The target was a type II toxin-antitoxin system VapC family toxin from a Candidatus Diapherotrites archaeon.

Target sequence: MTCLESDFLIALMHKDAEAVQKFLNLEKGSLPLCITPITAAELFHGAFKSKNPSELEKVESVLSALGFLYFDFLSAKYCGSIMAFLDKAGHIGDLDTLTGAICARYGETLVTKNIKHFSKIKNLKIETW

Starting nanobody, numbered sequentially along the chain: QVQLVESGGGSVQAGGSLRLSCAASGYDRNPSSAAWFRQAPGKGDERVAVIFTMFDLTNYADSVKGRFTISQDNAKNTVYLQMNSLKPEDTALYYCASREVLGRFGPVTNWGQGTQVTVSS

In silico complex, binder last:
């Protein structure tokens, strides 16, 4: 699957031209589009912070259309390994570490503009948008 | 449970127009996308148009771009395909599909039975 980070989804919901073009290319591909629980939580946080019921409905509609990569036992093991490496290589923040660990555990490509942070995660495939 | 019923097919001269309709019923929840496919005699299926409801975005096959327009009416649970400047090559069985998960081959897809479009030269 191809995993979408929150920065991409937010830009896409706002009709950002680069995000739209990336989405149209991705949706033509053979792989399902998915998210992590971290990305879902970030979008819900924005919607609840807005206190606007229509934003919550929009987020629910978007997330229900995507596959979901669960944080399982192997994800936890991958995350621990990555955190131990980053103690030496430089931390990237807990949420980014969790997102990257899940994508690496499932062997999925992550779509994000945050190349600087996620490139520190070994064996993580990254596509910018 | 989900039923997709196409209508609006028929015979038309080259250069003419047709509007196809796909009426949907029986959804537990709204689909993530709706698409029109066609199958010409002796050829495989081709997705000619798709609409992504949550993003209000459309995409088209190169062979129909600029001539076909997909749209939807959420109040009627109906998806349309406006076909203009029809060519004999557009002769095919046209059918609609819906998906719950994005991507070309999502885990759940619903299909209609199709409506025939015949374009005479």
């Amino acid at each position: 699957m191809t995993c979408l980070e929150s920065d991409f989804l937010i830009a896409l919901m706002h009709k950002d031209a680069e995000a739209v073009q990336k989405f149209l290319n991705l949706e033509k591909g053979s792989l399902p589009l998915c998210i992590t629980p971290i990305t879902a939580a970030e979008l819900f946080h924005g919607a609840f912070k807005s206190k606007n019921p229509s934003e919550l409905e929009k987020v629910e509609s978007v997330l229900s259309a995507l596959g979901f990569l669960y944080f399982d036992f192997l994800s936890a093991k991958y995350c621990g390994s990555i955190m131990a490496f980053l103690d030496k290589a430089g931390h990237i923040g807990d949420l980014d570490t969790l997102t990257g660990a899940i994508c690496a555990r499932y062997g999925e490509t992550l779509v994000t503009k945050n190349i600087k942070h996620f490139s520190k995660i070994k064996n993580l495939k990254i596509e910018t948008w | 449970q989900v039923q997709l019923v196409e209508s609006g097919g028929g015979s038309v001269q080259a250069g003419g127009s047709l509007r196809l309709s796909c009426a949907a019923s029986g959804y537990d929840r709204n689909p993530s996308s709706a698409a029109w496919f066609r199958q010409a005699p002796g050829k495989g299926d081709e997705r000619v148009a798709v609409i992504f409801t949550m993003f209000d975005l459309t995409n088209y096959a190169d062979s129909v771009k600029g001539r076909f327009t997909i749209s939807q009416d959420n109040a009627k649970n109906t998806v349309y395909l406006q076909m203009n400047s029809l060519k004999p090559e557009d002769t095919a069985l046209y059918y609609c599909a819906s998906r719950e998960v994005l991507g070309r081959f999502g885990p759940v897809t619903n299909w209609g039975q199709g409506t025939q479009v015949t374009v005479s030269s």

All structures and changes in binding described here were computed by a model rather than measured.

The first round introduced N30P/P107L into the starting nanobody, and predicted binding was stronger. Binder position 30, in CDR1, had no steady contact with the target as either asparagine or proline. In CDR3, Pro107 had also lacked one, but Leu107 rested against the target's Pro32. The pose shifted as well, bringing binder Phe55 against target Leu9 and letting binder Arg99 hydrogen-bond to the backbone of target Glu27. The leucine's nonpolar contact was a plausible source of the gain, though neither substitution was tested alone. Both were kept, and this design became the reference, the best so far and the base for further changes.

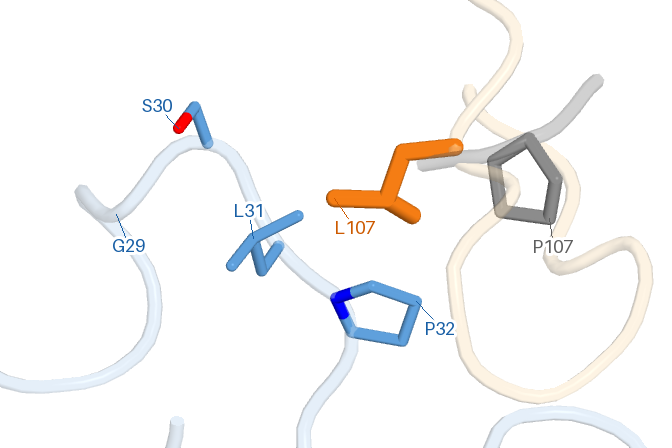
P107L is shown near target Gly29, Ser30, Leu31 and Pro32, with the old side chain gray, the new one orange and target residues blue. Only one of the repeated predictions is pictured each time, with dashes for its possible hydrogen bonds; some don't hold up in repeat predictions, and the text doesn't count them.

The second round made F55R in CDR2, which was predicted to destabilize the complex. Binder Phe55 had lain on a hydrophobic patch formed by the target's Leu9, Leu12, Met13, Phe23 and Val62. Arginine kept only Met13 from that patch, hydrogen-bonded to its backbone, and placed a positive charge near target Lys58. Lost nonpolar packing and repulsion between like charges probably outweighed the new polar bonding. Phenylalanine was retained.

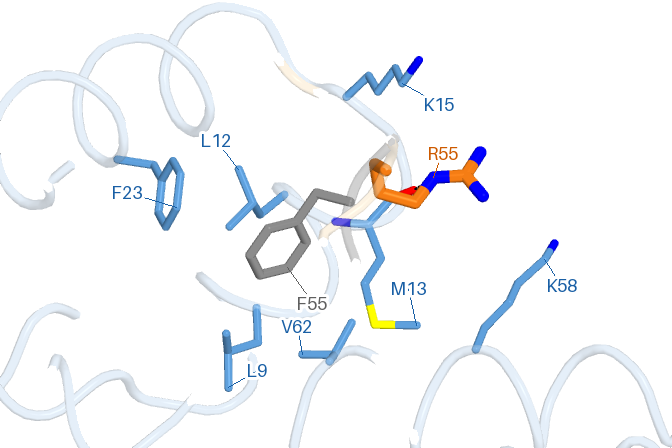
F55R is shown with target Leu9, Leu12, Met13, Lys15, Phe23, Lys58 and Val62.

With D56N, next door in CDR2, predicted binding was essentially unchanged. Binder Asp56 had hydrogen-bonded to target Lys15 through its own backbone, and Asn56 did the same. A main-chain bond does not require a particular side chain, which may be why removing the charge mattered so little. The reference kept Asp56.

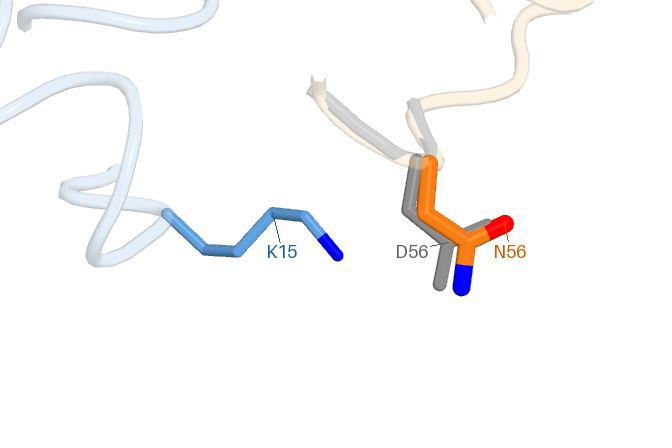
D56N is shown beside target Lys15.

Round four combined S32Y/F52D and was expected to reduce affinity sharply. In the reference, the small Ser32 of CDR1 sat against target Ala65, while Phe52 of CDR2 lay on target Phe23 and Glu27. The variant could not be placed on the target with confidence, so its contacts could not be read. Tyrosine may have been too bulky, and aspartate would have replaced an aromatic ring with a negative charge near Glu27. Either could have done the damage, and both were discarded.

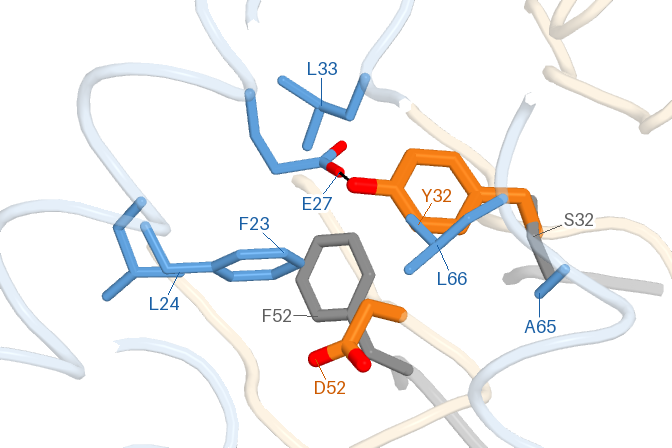
S32Y/F52D is shown with target Phe23, Leu24, Glu27, Leu33, Ala65 and Leu66.

The CDR3 pair F105N/G106L came next and was predicted to stabilize the complex. Binder residue 105 lay against target Met1 both as phenylalanine and as asparagine. Binder Gly106 had made no steady contact, and Leu106 only grazed target Pro32. These contacts did little to explain the gain. Replacing a flexible glycine can limit a loop's conformations, but that remained a conjecture here. The pair was carried into the new reference.

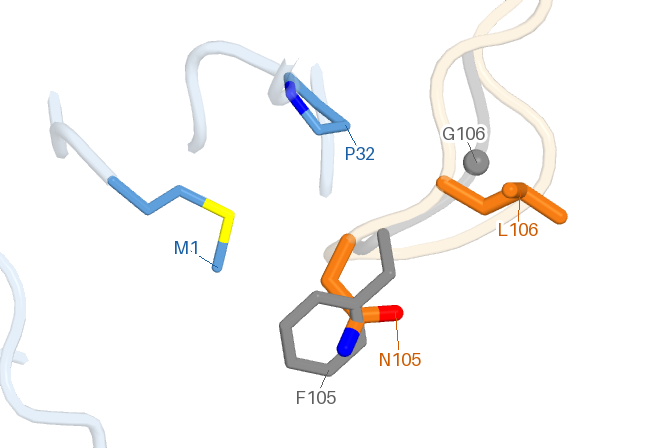
F105N/G106L is shown with target Met1 and Pro32.

In round six, L57I gave weaker predicted binding. Leu57 of CDR2 had contacted the target's Val20 and Phe23, and isoleucine reached Lys15 and Leu24 in addition. Elsewhere, binder Arg99 lost its hydrogen bond to the backbone of target Gly29. Touching more of the target thus did not guarantee a better interface. Isoleucine branches closer to the backbone than leucine does and may have fitted less comfortably, so leucine stayed.

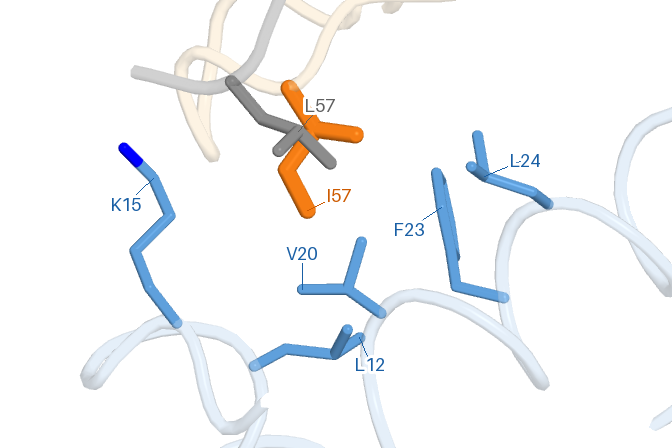
L57I is shown among target Leu12, Lys15, Val20, Phe23 and Leu24.

The substitutions F52W/N105M were expected to reduce affinity. Binder Trp52 preserved the phenylalanine's contacts with target Phe23 and Glu27, extended to Leu31, and gave Glu27 a hydrogen bond. Binder Met105 left target Met1 and merely brushed Phe68 and Tyr70. Meanwhile, binder Arg99 lost its bonds to the target backbone at Glu27 and Gly29, and the bond from binder Asp56 to target Lys15 disappeared. The larger ring may have gained contacts at the expense of other binder residues, although the methionine could also have been responsible. Neither was adopted.

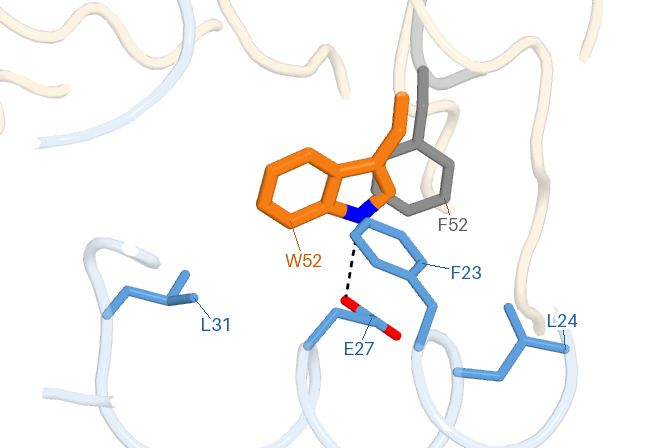
F52W is shown with target Phe23, Leu24, Glu27 and Leu31.

Round eight tested F52V/V101I, and predicted binding was much weaker. Binder Val52 still touched target Phe23 and Glu27, though valine offers much less surface than an aromatic ring. In CDR3, Val101 had nestled against target Pro32 and Ala65, whereas Ile101 met Leu66 instead. Binder Ser32 also came away from target Ala65, and binder Arg104 from target Leu69. The packing seemed to have been disturbed in several places, with no way to apportion the loss between the substitutions. The reference stood.

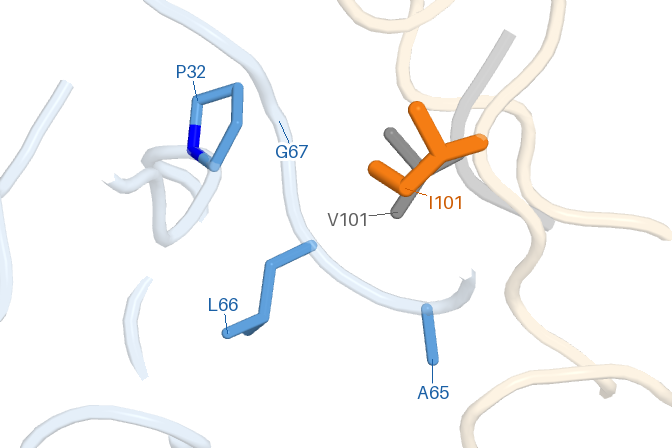
V101I is shown with target Pro32, Ala65, Leu66 and Gly67.

D56E/V101Y was predicted to destabilize the complex. Binder Glu56 kept the backbone bond to target Lys15 and added a salt bridge with it. Binder Tyr101 hydrogen-bonded to the backbone of target Leu33 and spread across Ala65, Leu66 and Gly67, but gave up valine's contact with Pro32. Binder Arg99 again lost its bonds to the target backbone, and binder Arg104 left target Leu69. Accommodating tyrosine may have displaced CDR3 at a cost the new polar interactions could not repay. The pair was dropped.

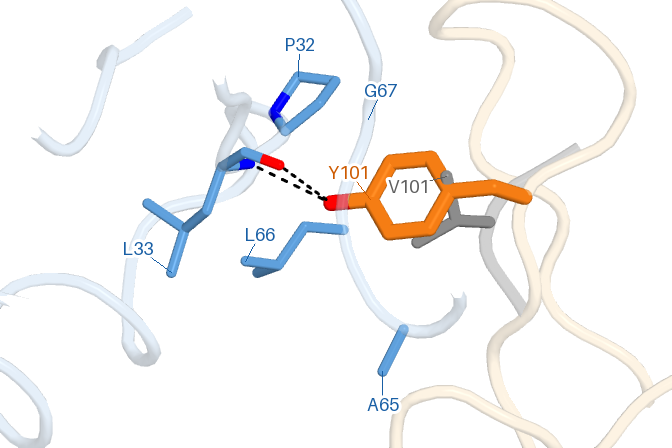
V101Y is shown with target Pro32, Leu33, Ala65, Leu66 and Gly67.

Predicted binding was weaker with V101L/R104V, both in CDR3, in round ten. Binder Leu101 kept target Pro32 but exchanged Ala65 for Leu66. Binder Arg104 had stretched across the target's Leu69 and Tyr106, while the short Val104 touched Tyr70 instead, and binder Arg99 lost its bonds to the target backbone. The long arm of arginine can supply packing as well as charge, so its removal may have mattered as much as the enlargement at 101. Both original residues were retained.

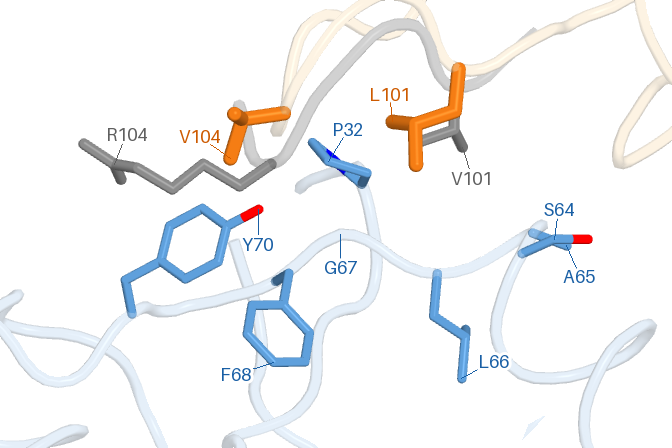
R104V/V101L is shown with the old binder laid onto the new pose, near target Pro32, Ala65, Leu66, Phe68 and Tyr70.

Round eleven made F52Y/L57G in CDR2, which was expected to reduce affinity greatly. Binder Tyr52 stayed on target Phe23 and Glu27 and added a hydrogen bond to the latter. Binder Gly57, lacking a side chain, lost leucine's contacts with target Val20 and Phe23 and only skimmed Leu24. Nearby, binder Phe55 moved off target Met13 and onto Val20. The missing leucine was the likelier cause, though tyrosine was not tested separately. Neither substitution went forward.

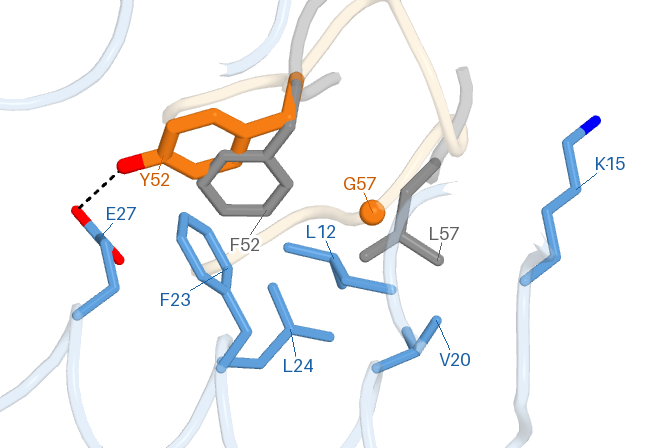
F52Y/L57G is shown with target Leu12, Lys15, Val20, Phe23, Leu24 and Glu27.

On its own, S32R in CDR1 was predicted to destabilize the complex severely. Serine had fitted against target Ala65, but arginine hardly made contact with it, and binder Arg104 lost its hold on target Leu69 and Tyr106. This suggested that the site had little room and that a long side chain there disturbed distant parts of the interface. The earlier variant carrying tyrosine at this position was consistent with that reading. Serine remained.

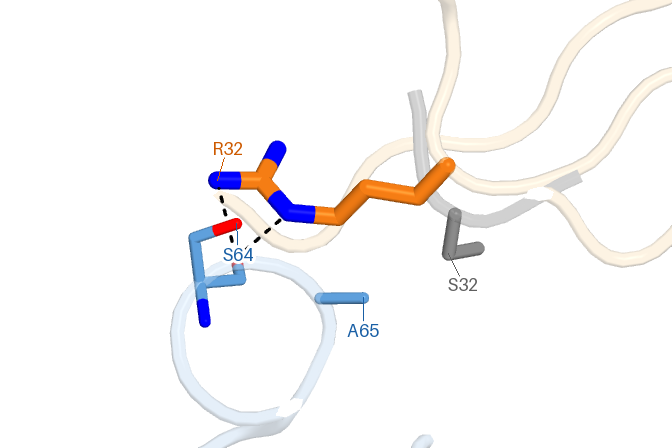
S32R is shown beside target Ser64 and Ala65.

In round thirteen, R99K in CDR3 was expected to enhance affinity. Binder Arg99 had hydrogen-bonded to the target backbone at Glu27 and Gly29. Lysine kept the Glu27 bond, gave up the other, and formed a salt bridge with the Glu27 side chain. Its compact charged tip may have been better placed to meet that carboxylate. CDR2 also resettled: binder Thr53 met target Ser61, Met54 reached target Leu9, and Leu57 met target Lys15, while Phe55 left target Phe23. The Lys99 design became the reference.

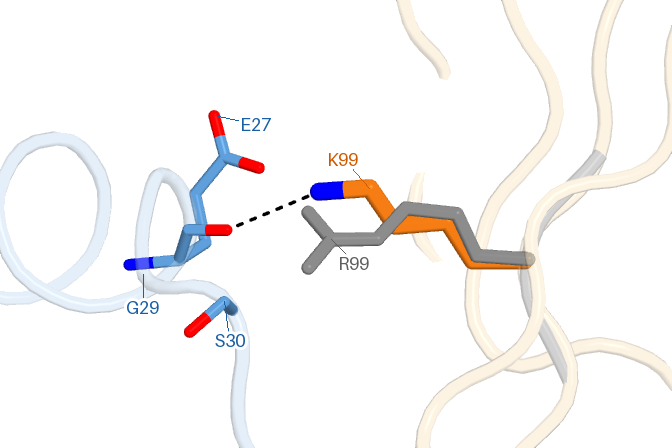
R99K is shown with target Glu27, Gly29 and Ser30.

P30D/N105S gave weaker predicted binding. Binder Pro30 had only brushed target Ser64, and aspartate made no steady contact. Binder Asn105 now lay lightly against target Leu31 and Pro32, as did serine, which also grazed Met1. Such marginal contacts hardly accounted for the result. However, binder Lys99 lost its salt bridge with target Glu27 and binder Met54 left target Leu9, suggesting an indirect effect through loop positioning. The reference was unchanged.

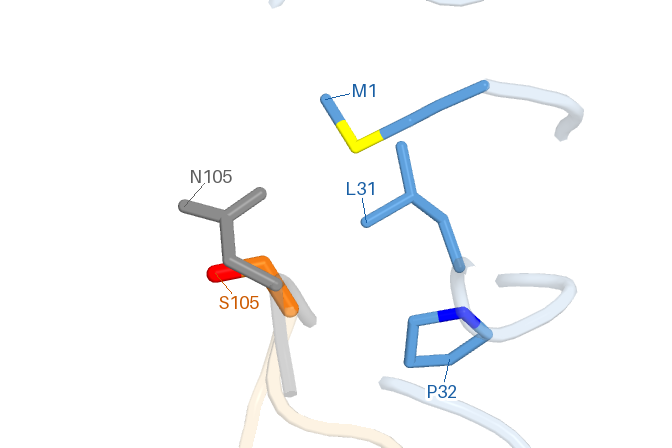
N105S is shown with target Met1, Leu31 and Pro32.

Round fifteen repeated L57I, now alongside Lys99, and predicted binding was far weaker. Binder Leu57 had rested on target Lys15 and Phe23, whereas isoleucine touched Val20 instead. Binder Thr53 lost target Ser61, and binder Met54 lost target Leu9 and Leu66. The penalty exceeded that in round six, perhaps because the resettled CDR2 depended more on leucine's particular shape. Leucine was again kept.

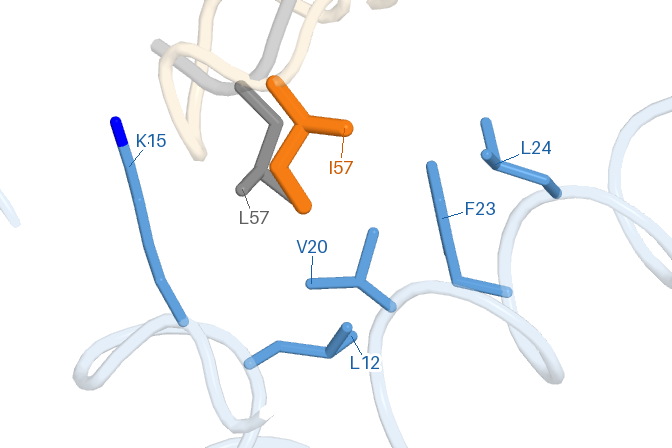
L57I in the Lys99 background is shown with target Leu12, Lys15, Val20, Phe23 and Leu24.

The combination M54A/V101I was predicted to destabilize the complex. Met54 of CDR2 had reached among the target's Leu9, Phe23, Val62 and Leu66, while alanine touched only Ser61 and Val62. Binder Val101, by now contacting target Pro32, Ala65 and Leu66, kept only Leu66 as isoleucine. The salt bridge between binder Lys99 and target Glu27 also broke. Both substitutions removed nonpolar contacts and either could have contributed, so neither was singled out as the cause. The pair was set aside.

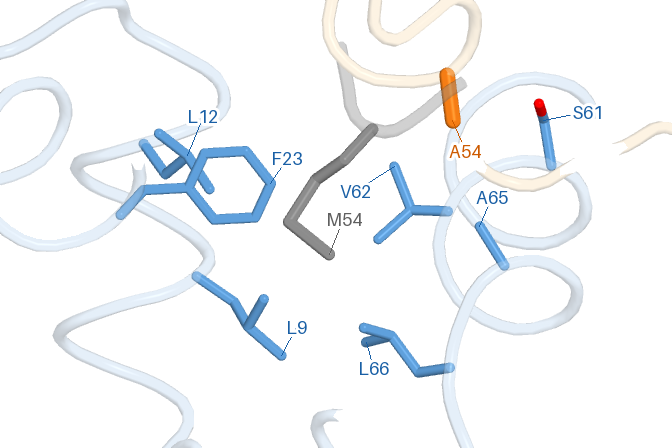
M54A is shown with target Leu9, Leu12, Phe23, Ser61, Val62, Ala65 and Leu66.

Round seventeen joined L57I/V101I and was expected to reduce affinity substantially. Binder Ile57 kept target Lys15 but traded Phe23 for Val20, and binder Ile101 again held only target Leu66. Binder Met54 withdrew from target Leu9 and Phe23. Because L57I alone had already caused a large predicted loss in this background, the round said little about V101I beyond its failure to compensate. The reference was retained.

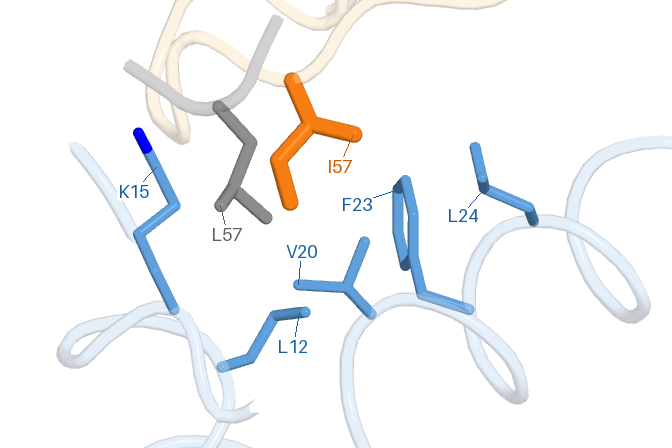
L57I is shown with the surrounding target residues Leu12, Lys15, Val20, Phe23 and Leu24.

The best design overall was the reference from round thirteen, carrying N30P/R99K/F105N/G106L/P107L. Its predicted binding was far stronger than that of the starting nanobody, and its interface was modelled with confidence.

Final sequence: QVQLVESGGGSVQAGGSLRLSCAASGYDRPPSSAAWFRQAPGKGDERVAVIFTMFDLTNYADSVKGRFTISQDNAKNTVYLQMNSLKPEDTALYYCASKEVLGRNLLVTNWGQGTQVTVSS

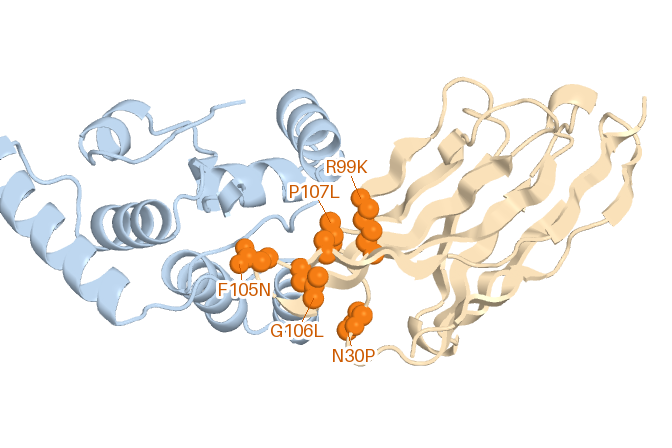
The whole final complex is shown with the target pale blue, the binder pale orange and the side chains that differ from the start as orange spheres.

Taken together, the predictions favored a hydrophobic CDR2 covering the target's helical surface around Leu9, Leu12, Met13, Phe23, Val62 and Leu66. On the binder, this meant an aromatic Phe55 rather than a positive charge, and Leu57 rather than isoleucine. Phe52 and the long, flexible Met54 were also preferred, though they were only ever changed together with other residues. Beside this patch, target Glu27 was best served by positive partners, with salt bridges from binder Lys99 and the framework residue Arg47.

Around target Pro32 and Ala65, the predictions favored a small binder residue at 32, the compact Val101, and a nonpolar Leu107. Binder Arg104 extended the interface to target Leu69 and Tyr106 and paired with Glu108. The evidence for valine, leucine and arginine at these CDR3 positions came from paired substitutions, as did that for binder Pro30, Asn105 and Leu106, which barely engaged the target. Binder position 56 accepted aspartate or asparagine. The changes to avoid were bulk at 32 and probably at 101, stripping nonpolar side chains from CDR2, and adding a hydrogen bond or salt bridge at the expense of the surrounding fit.